Interviewer: The target is a bacterial NIPSNAP domain-containing protein: MITVVRTFDVQHGKLQEAIAWATKMAAYQKETGSPSQPSVVRNINGAIDQLYYVVNWESLAIWEEWIKKGRQDPQLQQLLAERDTVFVAETVNLYETVG

The starting antibody Fv, numbered sequentially along each chain, is: VH: QVQLPESGPRLVKPSETLSLTCSVSGESISVDGARWTWIRQHPGKGLEWIGNIFSSGITNYSPSLKTRLTISIDTSKNQFYLRLNSATAADTAVYYCARRGRFIDGLITARGGMDVWGQGTTVTVSS VL: DIVMTQSPLSLPVTPGEPASISCRSSQSLESSSGYKFLDWYLQKPGQSPQLLIYLGSNRASGVPDRFSGSGSGTYFTLKISRVEAEDVGVYYCMQSYYVPPTFGQGTKVEIK

Here is the predicted structure of the unmutated complex.
Amino acid sequence: MITVVRTFDVQHGKLQEAIAWATKMAAYQKETGSPSQPSVVRNINGAIDQLYYVVNWESLAIWEEWIKKGRQDPQLQQLLAERDTVFVAETVNLYETVG
Amino acid sequence: QVQLPESGPRLVKPSETLSLTCSVSGESISVDGARWTWIRQHPGKGLEWIGNIFSSGITNYSPSLKTRLTISIDTSKNQFYLRLNSATAADTAVYYCARRGRFIDGLITARGGMDVWGQGTTVTVSS
Amino acid sequence: DIVMTQSPLSLPVTPGEPASISCRSSQSLESSSGYKFLDWYLQKPGQSPQLLIYLGSNRASGVPDRFSGSGSGTYFTLKISRVEAEDVGVYYCMQSYYVPPTFGQGTKVEIK
């Protein structure tokens, strides 16, 4: 199992808009038949300007296939273009389940 | 090479609309993550951010100008535009267009600097 | 709006000598991931501004390595290790962490 965590640094003053964007992204992923459901979480104890989009995938190949399909979908490309309006940075980390 | 020539009238009468065009050459205006930006510089003074637009049409405006300001984009012409209504002498300035891109390093993406600027166009607002 | 304060406002220099310009912001320009949303621009006489440094310390393409940026939080510095005659002009810092982006007042660098 591969966990993909996208860590977003939110534009100051844009936290509600960033949450709204991530909610739309999660709904898109659910509606388009993704084999995985995202979790959208925020840091409440330290880095309060950060939002996390967390998805568990059965394999890296499944995640890569999802990415490739999304490149062809204008709805996803429009959602992705909106990221720049609410975030100043994004970091992607890939984790493998070991326990 | 990316170039951003500005064009439009050099003289604008008070109460009229200041209108400028930035023509983008050397790349598509639809480049993902680019912020197509207007900056101005009043005579003998520093730089002031006016606003920006993304290829999606989403805009950000300077709070001090937003009630008079419209920034728009035409991706088929590879151009973006500035309109500032109800011009006054205080709007006399050199106007620049600029591109702010992304910094990308592996799986990291961050907001970059304004790495391409137009040559600037002087607009005078007077009777 | 975030206030950006540059020092000095006027900097006479002798070619071959080092120069240093500071920029202070009214609030931190650092994200929780440690990105520093502070740029430096040079406007040479009669020209449009050009990017020198972005994200606090990254040199833009084509910028000589005599230019370096450093700093964190609310205090940032641009250094020129050996000033050349072509380095004259007005230097601006700019923050892009907060909306609206704001510039410092400028530092005029000229040959004395």

Designer: Every structure and binding effect here is a computer prediction rather than a measurement.

Interviewer: Would heavy F54H with light S33N change how the antibody binds?

Designer: Yes, it is predicted to bind more weakly. Heavy F54 rests against D84 and T85 on a target helix, whereas histidine shifts to A81, and neighbouring arginines rearrange around D84. Light N33 keeps serine's hydrogen bonds to target D9 and Q50. That makes the heavy substitution the likelier cause. The starting sequence remains the working design.

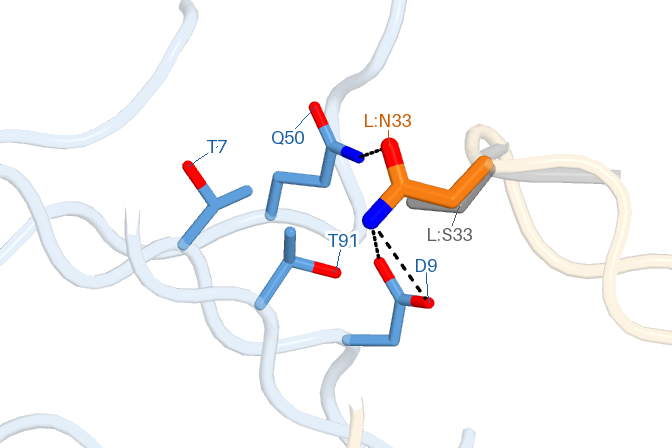
Light S33N beside target D9 and Q50, with the old side chain gray, the new one orange and target residues blue. Here and below, any dashes link polar atoms that lie close in one sampled model; some don't hold up in repeat predictions, and the text doesn't count them.

Interviewer: Do heavy G33D and I108L strengthen the hold?

Designer: No, predicted binding gets much weaker. Heavy G33 only grazes target D84, and aspartate puts a second negative charge beside it. Heavy L108 gains packing against target T91, so repulsion seems the more plausible explanation.

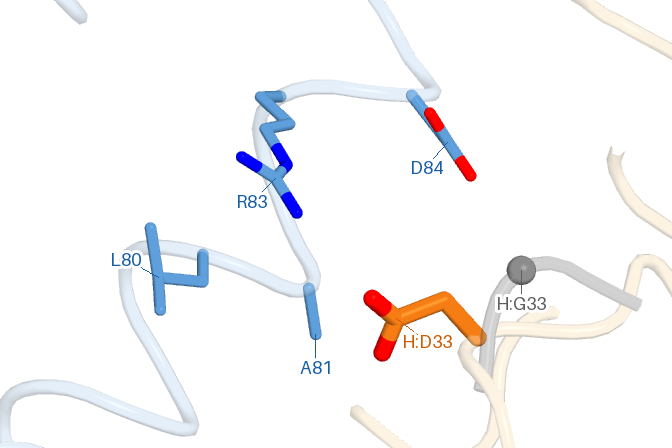
Heavy G33D with target A81, R83 and D84.

Interviewer: Would dropping heavy I58Y with T109V mean missing a better binder?

Designer: No, computed binding declines. Tyrosine keeps isoleucine's contact with target T85 and adds E82, while valine preserves threonine's backbone hydrogen bond to target E90. These contacts don't explain the decline.

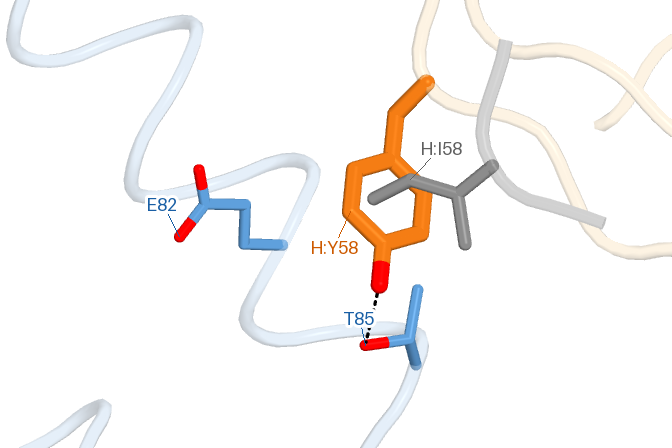
Heavy I58Y with target E82 and T85.

Interviewer: Would heavy R102H with light Y98R bind any differently?

Designer: Yes, far more weakly in the prediction. Heavy R102 normally forms a salt bridge with target D84, and light Y98 lies against target H12. The variant can't be placed reliably, so its contacts are unknown. A mostly neutral histidine would probably give up the bridge, but either substitution could be responsible.

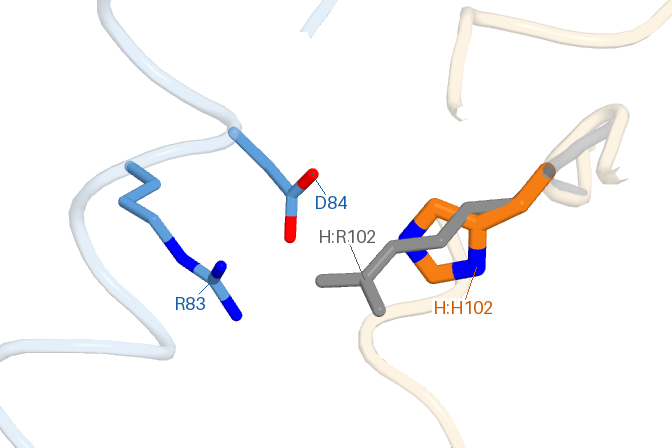
Heavy R102H, laid onto the earlier design's pose, with target R83 and D84.

Interviewer: Does light S32G tighten the grip?

Designer: Yes, it strengthens predicted binding and enters the working design. Serine sits against target A47 and Q50 and hydrogen-bonds to D49, while glycine merely brushes D9, A47 and Q50. Losing contacts doesn't explain a gain; perhaps glycine's flexible backbone lets CDR-L1 settle with less strain.

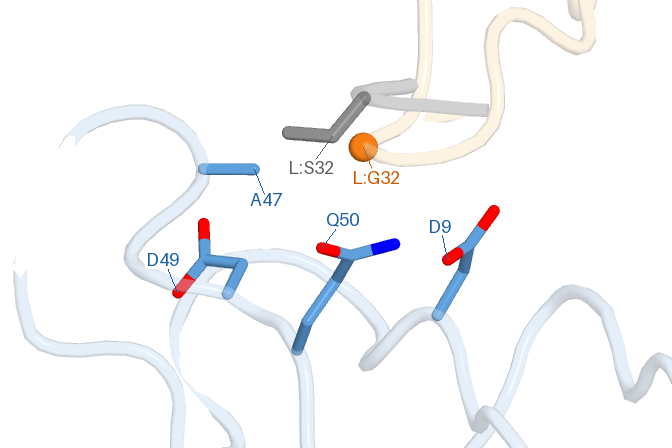
Light S32G with target D9, A47, D49 and Q50.

Interviewer: Suppose I skip heavy F54W with light F37E. Am I missing a better binder?

Designer: No, modelled binding falls. Tryptophan still covers target D84 and T85, and glutamate still meets target V88. Placing a charge against that nonpolar valine may be costly, though the bulkier heavy-chain ring could also contribute.

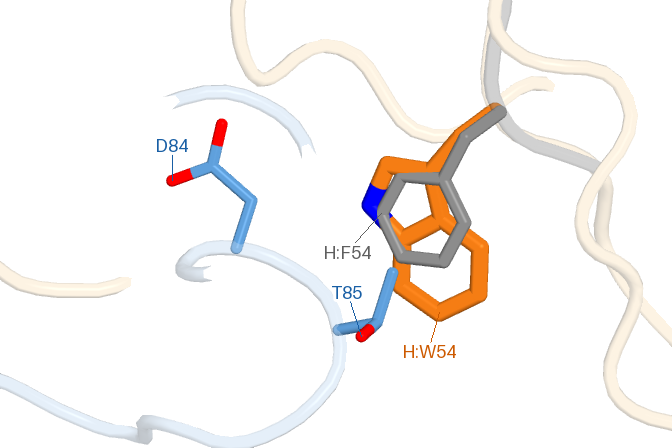
Heavy F54W with target D84 and T85.

Interviewer: Would heavy L107G with light Y35F make any difference?

Designer: Yes, predicted binding is stronger, and both carry forward. Glycine gives up leucine's packing against target V92 but keeps the backbone hydrogen bond to that strand residue, which needs no side chain. Light F35 stays against target A89, losing tyrosine's hydrogen bond to T91. Neither lost contact appears essential, but the source of the gain is unclear.

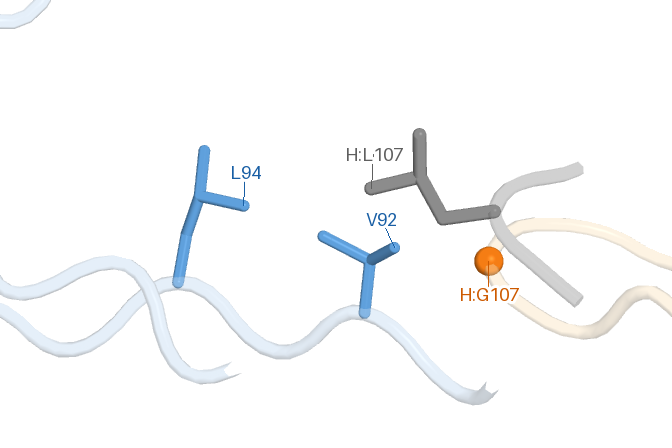
Heavy L107G with target V92 and L94.

Interviewer: Do heavy D32L and S56N strengthen binding?

Designer: No, it is expected to stay roughly where it is, so the working design stands. Leucine removes a negative charge near target D84 and leans on A81. Heavy G33 gains a backbone hydrogen bond to D84, but heavy R102 loses its salt bridge, so the effects may cancel. Heavy N56, like serine, only skims the helix.

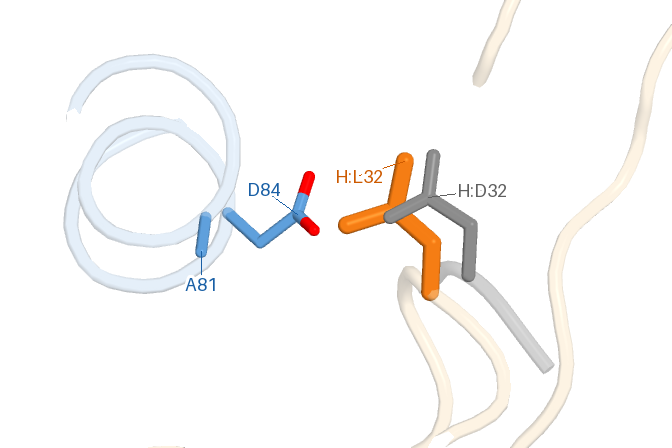
Heavy D32L with target A81 and D84.

Interviewer: If I leave out heavy D32F with light F35L, do I lose a better binder?

Designer: No, predicted binding declines. Heavy F32 trades the repulsion with target D84 for contact with L80, and heavy R102 again loses its bridge. Light L35 scarcely reaches target A89, where phenylalanine sits snugly. Since the previous round tolerates losing the bridge, the missing light-chain ring may be the difference.

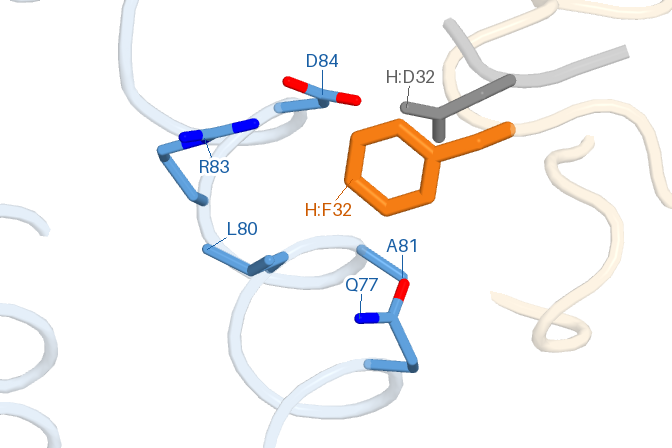
Heavy D32F with target L80, A81 and D84.

Interviewer: Would light S31A with S33E alter binding?

Designer: Yes, computed binding is far weaker. Both serines hydrogen-bond to target D9, and light S33 also bonds to target Q50. Alanine hardly touches D9, and glutamate finds no stable contact. Removing both hydroxyl donors while adding negative charge near an aspartate plausibly explains the loss.

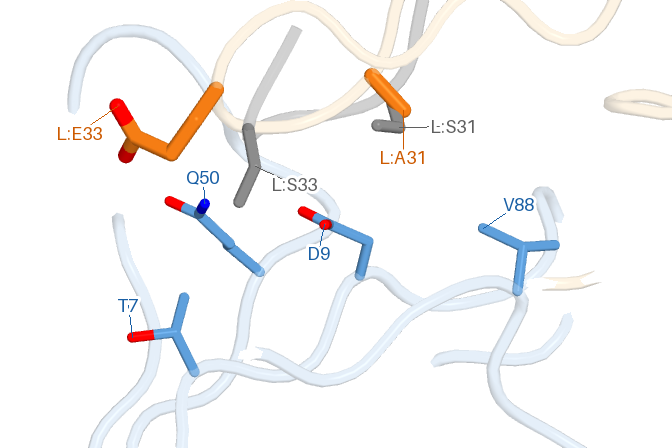
Light S31A and S33E with target T7, D9, Q50 and V88.

Interviewer: Does light Y97L give a firmer hold?

Designer: No, predicted binding is about the same, and tyrosine stays. Both residues lie against target V88 and bond to Q11 through their backbone, suggesting that the aromatic ring is optional here.

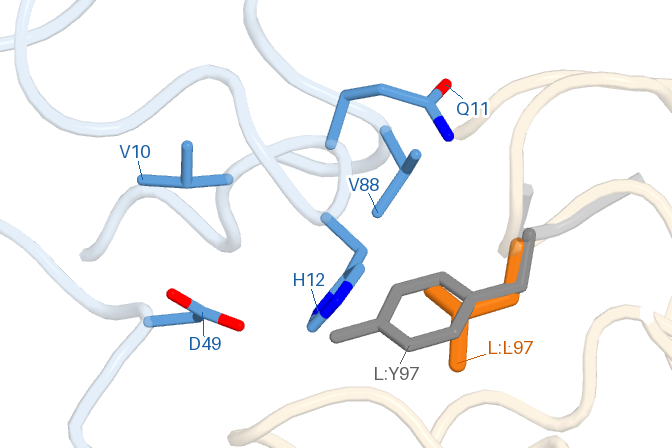
Light Y97L with target Q11, H12 and V88.

Interviewer: Would passing over heavy G107I with light S31T cost me a better binder?

Designer: No, it is modelled to bind about the same, and neither is kept. Isoleucine retains the backbone bond to target V92 and adds packing against T91. Threonine still contacts target D9, without serine's hydrogen bond. Either that bond is dispensable or the added packing compensates.

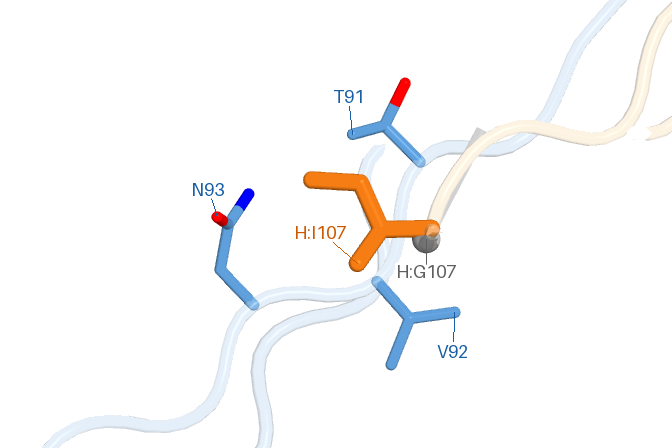
Heavy G107I with target T91, V92 and N93.

Interviewer: Would heavy G107L with light S31K bind differently from the working design?

Designer: Yes, far more weakly by prediction. Leucine recovers its packing against target V92, but lysine loses serine's hold on target D9 despite its complementary charge. It may be too long for that spot. Leucine could share the blame, though both variants that pull light 31 away from D9 fare very poorly.

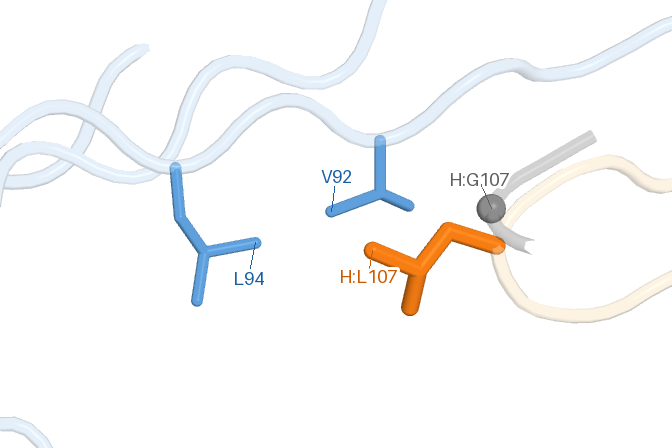
Heavy G107L with target V92 and L94.

Interviewer: Do heavy T109Y and light G32S strengthen the interaction?

Designer: No, predicted binding weakens. Tyrosine keeps the backbone bond to target E90 and adds packing there, while serine regains its closer contact with target A47 and Q50. Undoing the beneficial glycine is a likely cause, although tyrosine's effect isn't separated out.

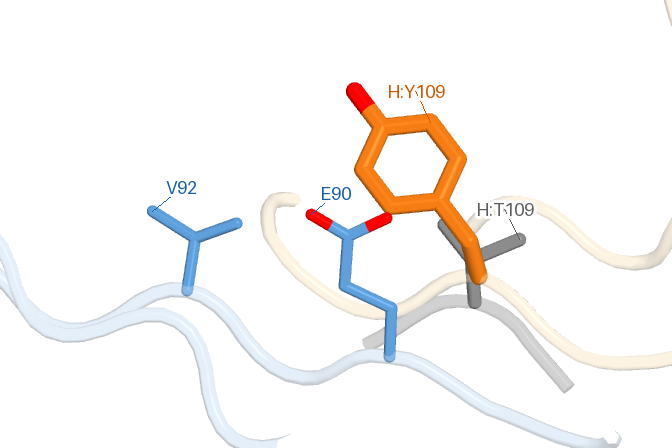
Heavy T109Y with target E90 and V92.

Interviewer: Would dropping heavy S56N with light F37L mean missing a better binder?

Designer: Yes, it is predicted to bind better, and both join the working design. Heavy N56, like serine, remains at the fringe near target A81, and leucine takes over phenylalanine's contact with target V88. New hydrogen bonds link the backbones of light S96 and Y97 to target Q11 and H12, respectively. The smaller leucine may let CDR-L3 settle closer, but neither substitution appears alone.

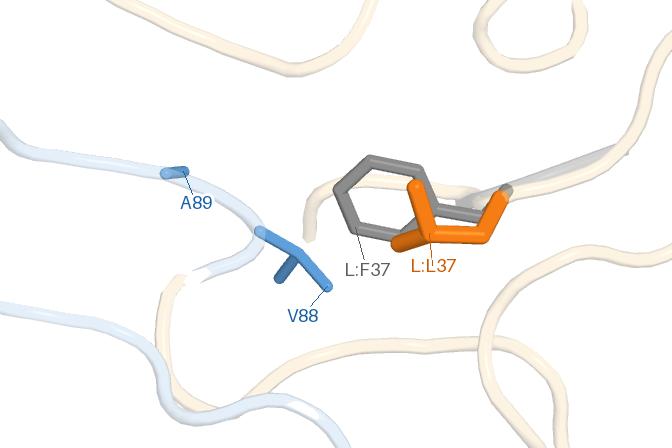
Light F37L with target V88 and A89.

Interviewer: Which design is best overall?

Designer: The one carrying heavy S56N and L107G with light S32G, Y35F and F37L. It has a confidently modelled interface and is predicted to bind far better than the start: VH: QVQLPESGPRLVKPSETLSLTCSVSGESISVDGARWTWIRQHPGKGLEWIGNIFSNGITNYSPSLKTRLTISIDTSKNQFYLRLNSATAADTAVYYCARRGRFIDGGITARGGMDVWGQGTTVTVSS VL: DIVMTQSPLSLPVTPGEPASISCRSSQSLESGSGFKLLDWYLQKPGQSPQLLIYLGSNRASGVPDRFSGSGSGTYFTLKISRVEAEDVGVYYCMQSYYVPPTFGQGTKVEIK

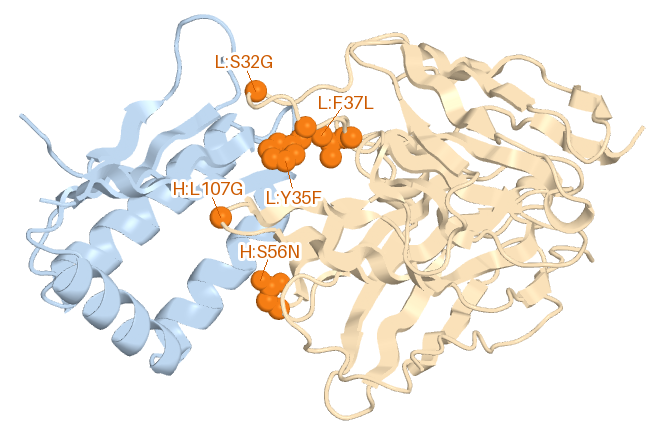
The whole final complex, with the target pale blue, the binder pale orange and side chains that differ from the start as orange spheres.

Interviewer: What does this target want from a binder?

Designer: The predictions favor a CDR-H3 backbone paired with the target's strand, with heavy 107, 109 and 111 bonding to target V92, E90 and V88. Glycine suffices at heavy 107, and extra packing along this strand brings no evident benefit.

Around target D9 and Q50, they favor small polar residues, serine or perhaps threonine at light 31 and serine at light 33, with glycine between them. That glycine is the only gain shown by a lone substitution. Target V88 and A89 suit nonpolar partners: phenylalanine at light 35, leucine at light 37, and tyrosine or leucine at light 97. At target D84 and T85, the best design keeps hydrophobic heavy F54 and I58 alongside heavy R35 and R102.

They argue against adding acidic residues near target D9, D84 or V88, and against lysine or alanine at light 31, although those warnings all come from paired substitutions.